How does a small protein grip a surface where greasy and polar side chains sit side by side? That was the problem posed by this site on the bacterial protein KlcA. Its helices and loops display valine, methionine, leucine and phenylalanine, which gain from being buried, next to arginine, glutamate and glutamine, which give up their water at a price. The binder was a nanobody of 114 residues.

Here is the target sequence: MMQTELNPLICSLVATPRRMAAMPRYVGRFYVVFESMLYQQMKGLCREYRGAYWLMWELSNGGFYMAPGRRDEMLNIEAMNYFSGQMSADAAGITACLYLYSHLSFHTEGADQERFSRLYHSLRDWACEHDEKEAILAAID

And here is the starting nanobody: QVQLVESGGGLVQAGGSLRLSCAASGSIKNIFAVGWYRQAPGKQRELVAAIVLFGGLLYADSVKGRFTLSRDNAKNTVYLQMNSLKPEDTAVYYCNVQGAKEYWGQGTQVTVSS

This is the structural model for those sequences.
Amino acid sequence: MMQTELNPLICSLVATPRRMAAMPRYVGRFYVVFESMLYQQMKGLCREYRGAYWLMWELSNGGFYMAPGRRDEMLNIEAMNYFSGQMSADAAGITACLYLYSHLSFHTEGADQERFSRLYHSLRDWACEHDEKEAILAAID
Amino acid sequence: QVQLVESGGGLVQAGGSLRLSCAASGSIKNIFAVGWYRQAPGKQRELVAAIVLFGGLLYADSVKGRFTLSRDNAKNTVYLQMNSLKPEDTAVYYCNVQGAKEYWGQGTQVTVSS
């Protein structure tokens, strides 16, 4: 993909006091259950996953994702499209969010569908700039 | 059009039990979460319990071990078994379905006397 953007995407940590306000801003009415759904999505991708504290990240293009805080921990990922490989916890979190956003976009309507479609595409753009882009993109293909 | 109807609320003494039911008037598809919220006078609505996508269970810390959420898909009904009730559990309890659209019941009053 040829990048013509003048300003690179910026990924910023959501500080702990701001987490409660960030969730409904990005995921709307799903703010109460989003983390639980994401954890279940991660368990589907990584059978040995045991949970952790997750960090929230904001993207300068309006994107949002969460990933386990031990960012460099390598996880064994087995996706439904038969991808099998290793990813850092950060890349795995991005992958899990992309799957969940896609699922939510496909099964909601109206403003909710548009919300998750935009979150999906904004996060996918960040994934294309990630050091592990090949693994992430292969896992969601 | 799907409507959620709650039942099973009422007055009960502390330490007692109640079972709330929430029946949907039609088939519910694309469910991401289903469960119960509550709102006490002067307080914000808070989650009590939910079943989330891929089988996850979510309970508020204040009700863990005392409340059990279950679902009967054949009857399109969700149940909240509330044991060891405390006066602090007094609230209006609302059934909620997070699907393609969001649905809320009208609420059922639970009052726990000391």
């Amino acid at each position: 993909m040829m990048q013509t953007e003048l300003n690179p995407l910026i990924c910023s940590l959501v500080a702990t006091p701001r987490r409660m306000a960030a969730m409904p801003r990005y995921v709307g009415r799903f703010y109460v259950v989003f983390e639980s759904m994401l954890y279940q999505q991660m368990k589907g991708l990584c059978r040995e996953y045991r949970g952790a504290y997750w960090l929230m990240w904001e993207l300068s293009n309006g994107g949002f994702y969460m990933a386990p805080g031990r960012r460099d921990e390598m996880l064994n990922i087995e996706a439904m499209n038969y991808f099998s490989g290793q990813m850092s916890a950060d890349a795995a979190g991005i992958t899990a969010c992309l799957y969940l956003y896609s699922h939510l976009s496909f099964h909601t309507e109206g403003a909710d569908q548009e919300r998750f479609s935009r979150l999906y595409h904004s996060l996918r753009d960040w994934a294309c700039e990630h050091d592990e882009k090949e693994a992430i993109l292969a896992a969601i293909d | 059009q799907v409507q959620l109807v709650e039942s099973g609320g009422g007055l009960v003494q502390a330490g007692g039990s109640l079972r709330l039911s929430c029946a949907a008037s039609g088939s519910i598809k694309n469910i991401f979460a289903v469960g119960w919220y509550r709102q006490a006078p002067g307080k914000q609505r808070e989650l009590v319990a939910a079943i989330v996508l891929f089988g996850g269970l979510l309970y508020a810390d204040s009700v863990k071990g005392r409340f059990t959420l279950s679902r009967d898909n054949a009857k399109n009904t969700v149940y909240l078994q509330m044991n060891s009730l405390k006066p602090e559990d007094t609230a209006v309890y609302y059934c909620n379905v997070q699907g393609a659209k969001e649905y809320w019941g009208q609420g059922t009053q639970v009052t726990v006397s000391s």

Structures and binding changes alike were computed rather than measured, the changes reflecting how a prediction model judged each variant's interface. Numbering runs sequentially along each chain and follows no antibody scheme. Each step was made on, and compared with, the best design so far, which I'll call the reference.

The first step combined F32A and A33L in CDR1 with L58F in CDR2, and was predicted to diminish binding greatly. The binder's F32 had spread across the target's F30, M37, H103, L104, H107 and T108, whereas alanine reached only F30. L33 still met the target's V33, and F58 settled against its V32 and V33. Stripping a ring from a largely hydrophobic patch was a plausible cause, but we can't separate the three substitutions. All were dropped.

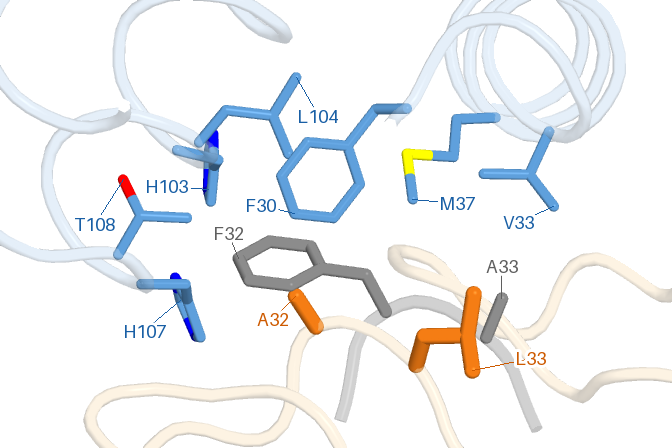
F32A and A33L are shown with old side chains in gray, new ones in orange, and target residues, including F30, V33 and L104, in blue. Dashes in these pictures mark polar contacts in a single prediction; the text counts only contacts that most of the models share.

Next came G56E in CDR2, which was predicted to bind worse. Glycine had only grazed the target's Q40, while glutamate hydrogen-bonded to both S36 and Q40. Why would new bonds fail to help? Perhaps the loop needed glycine's small size or backbone freedom; the contacts alone didn't say. The starting design remained the reference.

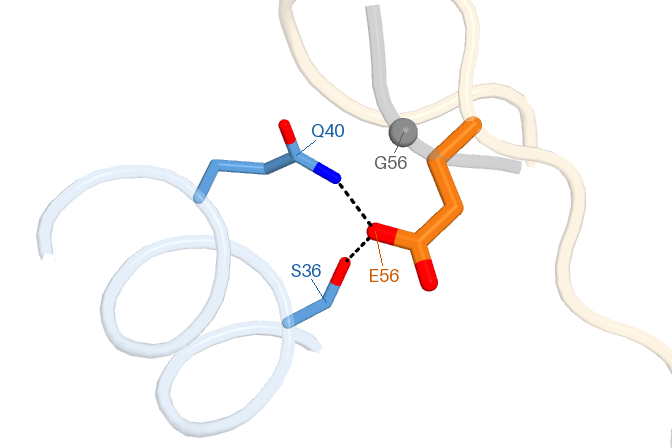
G56E is shown beside the target's S36 and Q40.

Q98N, in CDR3, was predicted to boost binding. Asparagine offers the same amide on a shorter stalk. It kept the hydrogen bonds to the side chain and backbone of the target's R29 and also rested against that residue, suggesting a closer fit. Elsewhere, the backbone of the binder's L53 gained a hydrogen bond to the target's S36, while the binder's F32 drew away from H103, H107 and T108. This became the reference.

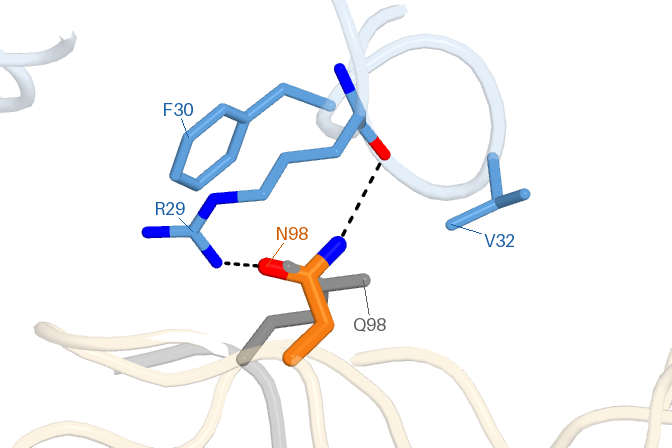
Q98N is shown with the target's R29, F30 and V32.

On that background, F32L in CDR1 was predicted to be advantageous. Phenylalanine had by then been lying against the target's F30, V33, M37 and L104. Leucine held on to F30 and L104 and reached H107, and the binder's A33, Y37 and V52 picked up contacts with the target's V33, V32 and S36, respectively. A smaller hydrophobic group may have let the surrounding surface settle. L32 was carried forward with N98.

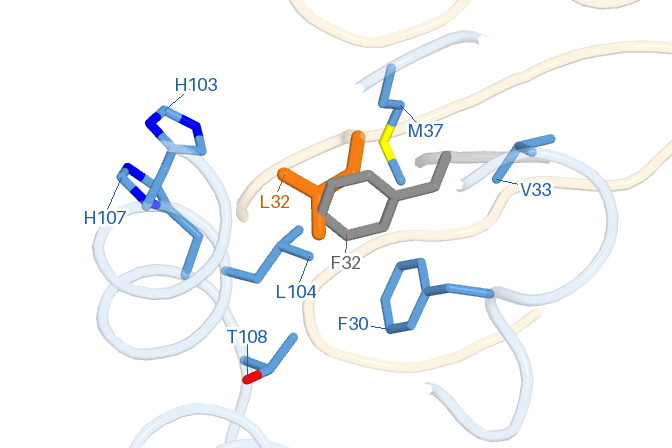
F32L is shown among target residues including F30, M37, L104 and H107.

G56A added a methyl group to CDR2 and was predicted to be deleterious. Alanine made firmer contact with the target's Q40 than glycine had, but the binder's V52 lost touch with S36. Two very different side chains had now fared worse here, which pointed to something glycine itself supplied, such as room or flexibility. Glycine stayed.

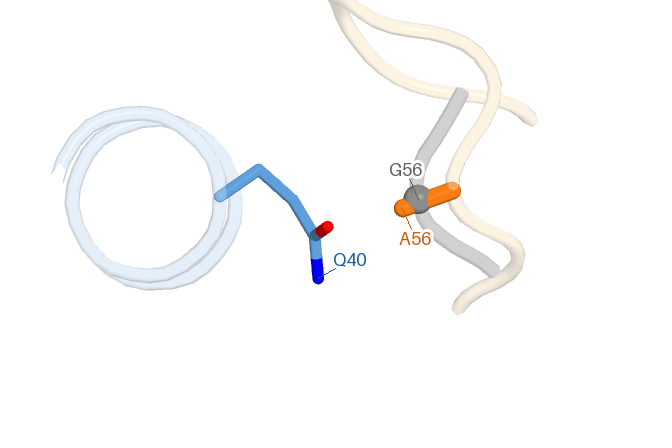
G56A is shown next to the target's Q40.

The following step joined L53F and L58Y in CDR2 to A100V in CDR3, and was predicted to be severely damaging. In the reference, L53 had leaned on the target's M37 and H103, L58 on its S36, and A100 on its E109, with a backbone hydrogen bond to R29. The variant could not be placed reliably, so we have no new contacts to read. All three side chains grew, making crowding one possibility. None was kept.

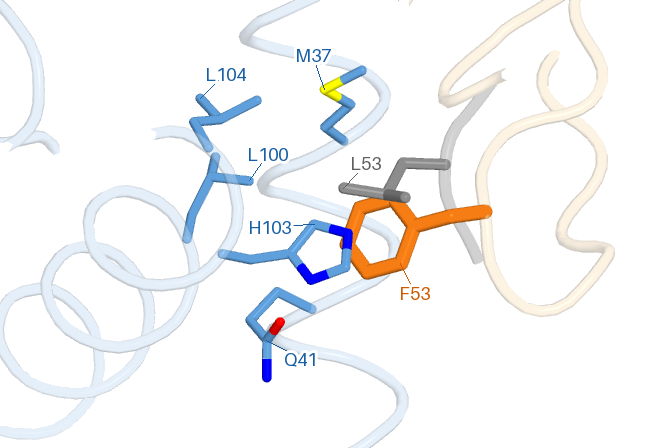
L53F is shown with the target's M37, Q41, L100, H103 and L104.

With L32T, back in CDR1, the nanobody was predicted to bind much worse. Leucine had nestled against the target's F30, L104 and H107; threonine merely brushed F30, M37 and L104. The binder's N30 also lost its hydrogen bond to the backbone of H107. Threonine was probably too short and too polar for this patch, and the reference kept leucine.

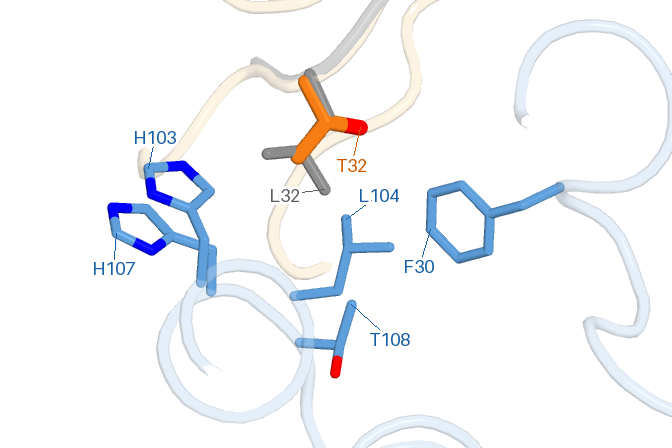
L32T is shown near target residues including F30, L104 and H107.

Then F54R and G55D in CDR2, together with G99A in CDR3, were predicted to be beneficial. F54 had lain against the target's Q40 and Q41, whereas arginine only skimmed Q40. D55 skimmed it too, where glycine had made no lasting contact. A99 preserved the backbone hydrogen bond to the target's R29, and the binder's L53 lost contact with H103. These contacts did not explain the gain, and no single substitution can take the credit. All three entered the reference.

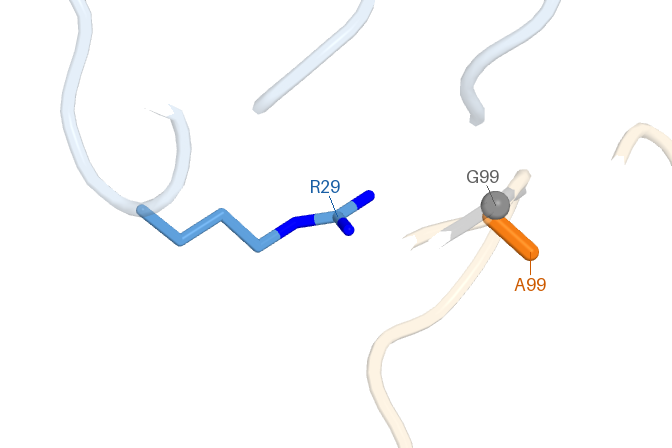
G99A is shown alongside the target's R29.

L32I exchanged the CDR1 leucine for its isomer and was predicted to be neutral. Isoleucine met the same target residues, F30, L104 and H107. Apparently the position of the branch mattered little when size and hydrophobic character were preserved. With nothing gained, leucine remained in the reference.

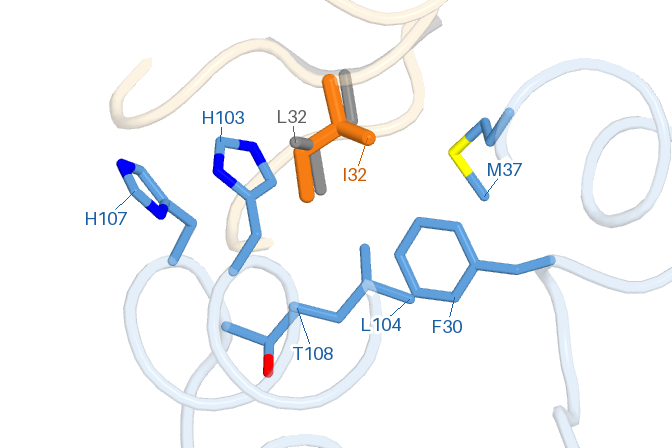
L32I is shown among target residues including F30, L104 and H107.

At the same position, L32Y was predicted to diminish binding sharply. Of leucine's partners on the target, tyrosine retained only F30. The binder also lost the salt bridge from its K29 to the target's E109, the hydrogen bond from N30 to H107, and the contact of V52 with S36. A long ring with a polar tip seemed to fit poorly and unsettle its neighbors, and it was set aside.

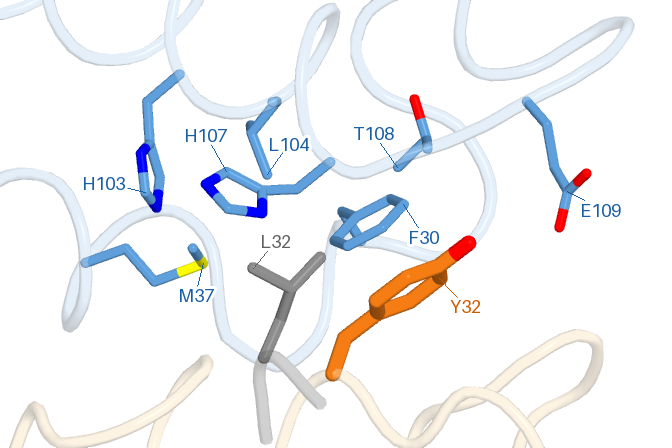
L32Y is shown with target residues including F30, H107 and E109.

E102I, in CDR3, was predicted to be strongly deleterious. Isoleucine lay against the target's R29, as glutamate had, but it offered no negative charge to complement the arginine. That may have mattered, although no salt bridge had been modelled between the pair. Over in CDR1, K29 and N30 lost their polar links to the target's E109 and H107, and A33 parted from V33. The reference kept glutamate.

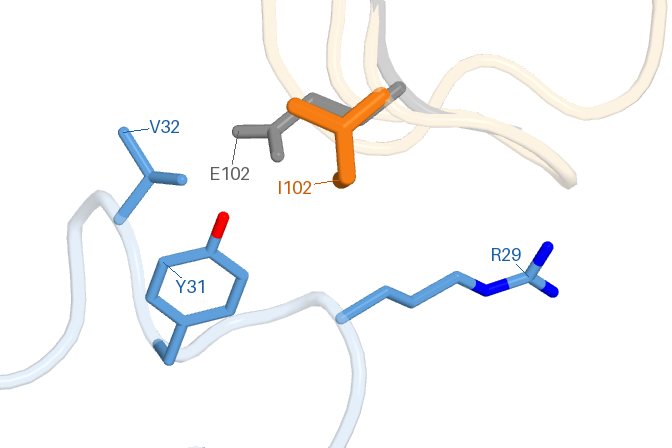
E102I is shown with the target's R29, Y31 and V32, with the old binder laid onto the new pose.

Another step brought together V52S and L58V in CDR2 and A100F in CDR3, and this variant was predicted to bind far worse. V52 had fitted against the target's V33, S36 and M37, L58 against S36, and A100 beside R29 and E109. No trustworthy arrangement of the complex emerged. Less hydrophobic surface in CDR2 or more bulk in CDR3 could have been responsible, and the reference was unchanged.

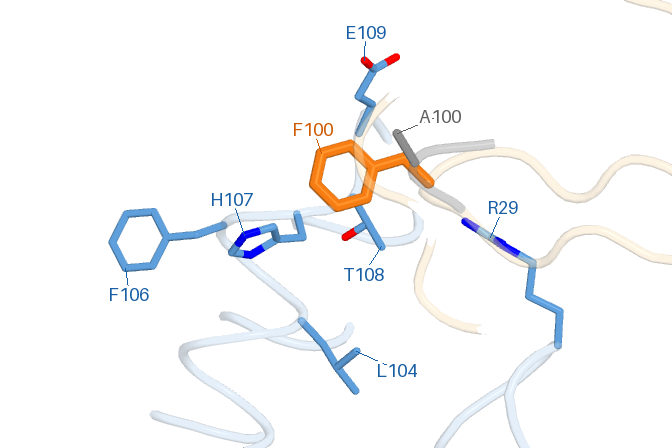
A100F is shown near target residues including R29, H107 and E109, with the variant laid onto the earlier design's pose.

L32N put an amide into CDR1 and was predicted to be highly damaging. Leucine had covered the target's F30, L104 and H107, but with asparagine the binder's placement was too uncertain to assign contacts. Because the two side chains have similar shapes, polarity was the likely difficulty: an amide is costly to bury against hydrocarbon. Leucine was retained.

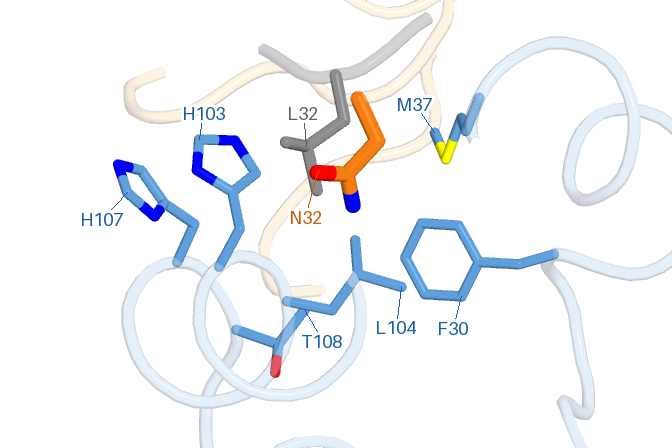
L32N is shown near target residues including F30, L104 and H107, with the variant superimposed on the earlier design's pose.

Shortening a CDR2 side chain with L53V was predicted to diminish binding markedly. Leucine had reached the target's M37 and Q40, while valine found no consistent partner. The binder's V52 also lost M37, A33 lost V33, and N30 lost its bond to H107. Valine is hydrophobic too, so reach and shape probably counted here. L53 stayed in place.

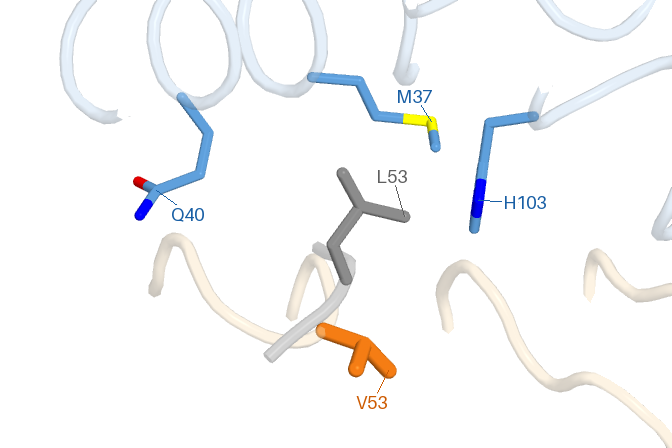
L53V is shown with the target's M37, Q40 and H103.

D55W in CDR2, combined with N98S and K101N in CDR3, was predicted to be very damaging. Where aspartate had hardly met the target, tryptophan lay against its M37, L100 and H103 and hydrogen-bonded to Q40. But serine gave up N98's hydrogen bonds to the target's R29 and its contact with F30, and N101 lost lysine's light touch on R29 and E109. The whole binder shifted, separating its K29 and N30 from E109 and H107. The new contacts apparently did not make up for the old arrangement, though the blame can't be divided. None of these was adopted.

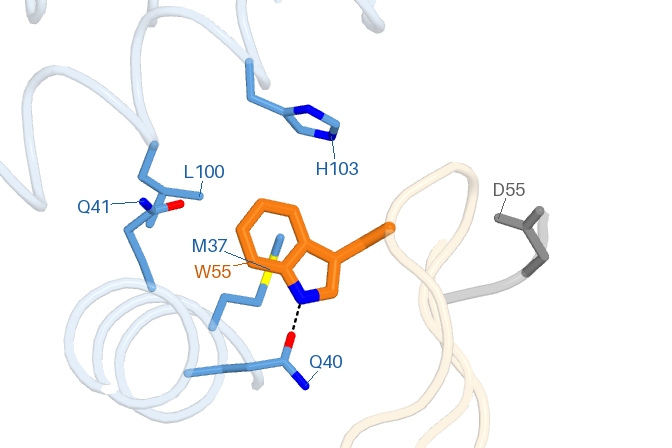
D55W is shown with target residues including M37, Q40, L100 and H103, with the old binder superimposed on the new pose.

With L32W in CDR1, the design was predicted to bind considerably worse. Tryptophan touched everything leucine had, plus the target's V33, M37 and T108. Yet the binder's K29, N30 and A33 lost their salt bridge, hydrogen bond and packing, respectively. The large ring may have made its own contacts by displacing the rest of the loop. The reference held.

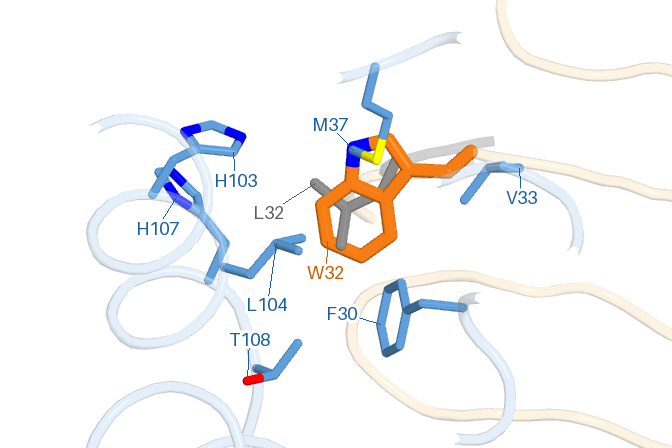
L32W is shown among target residues including F30, V33, M37, L104 and H107.

A33T, next door in CDR1, was predicted to diminish binding. Threonine kept alanine's contact with the target's V33 and added M37. However, the binder's K29 and N30 again lost their polar links, and N98 lost its hydrogen bond to the backbone of the target's R29. Even modest extra bulk may have nudged the surfaces out of register, and alanine was retained.

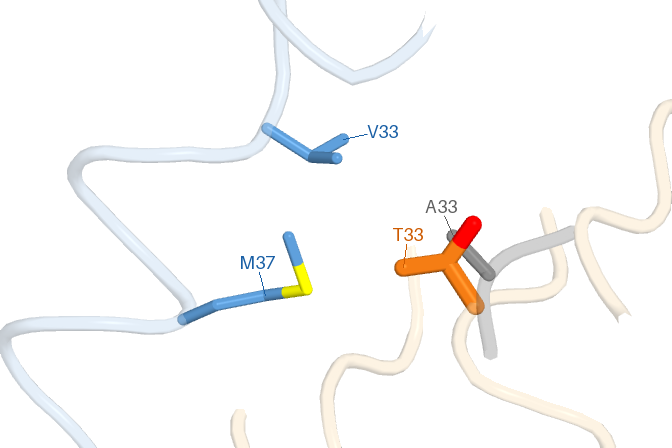
A33T is shown beside the target's V33 and M37.

The best design overall therefore carried F32L, F54R, G55D, Q98N and G99A. It was predicted to bind far better than the starting nanobody, and its interface was modelled with confidence.

Here is its sequence: QVQLVESGGGLVQAGGSLRLSCAASGSIKNILAVGWYRQAPGKQRELVAAIVLRDGLLYADSVKGRFTLSRDNAKNTVYLQMNSLKPEDTAVYYCNVNAAKEYWGQGTQVTVSS

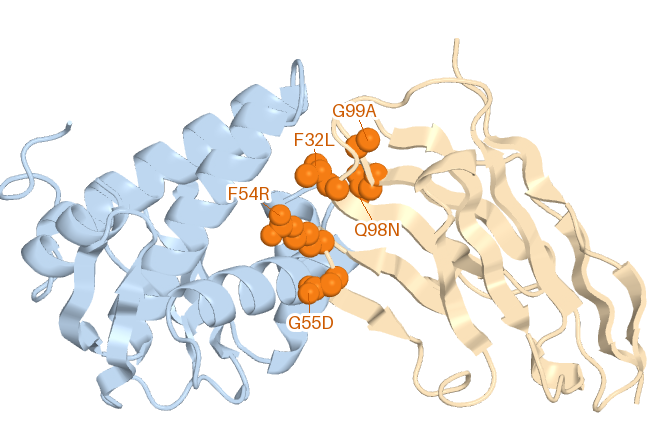
The whole final complex is shown with the target in pale blue, the binder in pale orange, and side chains that differ from the start as orange spheres.

So what did this target want from a binder? In CDR1, the predictions favored a medium-sized aliphatic side chain at position 32, leucine or isoleucine, against the target's F30, L104 and H107, with a small alanine at 33 facing V33. Beside them, the binder's K29 paired with the target's E109, and N30 bonded to the backbone of H107. In CDR2, the favored design laid V52 and L53 along the target helix bearing V33, S36, M37 and Q40, with L58 on S36 and glycine at 56, while the framework's Y37 and L47 covered the target's V32.

In CDR3, the predictions favored surrounding the target's R29 with a short amide at 98, backbone hydrogen bonds from 99 and 100, and glutamate at 102. R54, D55 and A99 were supported only as a group. The things to avoid were polar or bulky aromatic residues at binder position 32, threonine at 33, a shorter side chain at 53, replacing glycine 56, and trading the charge at 102 for hydrocarbon. Above all, extra contacts at one position tended to lower predicted binding when they came at the expense of the polar links to the target's R29, H107 and E109.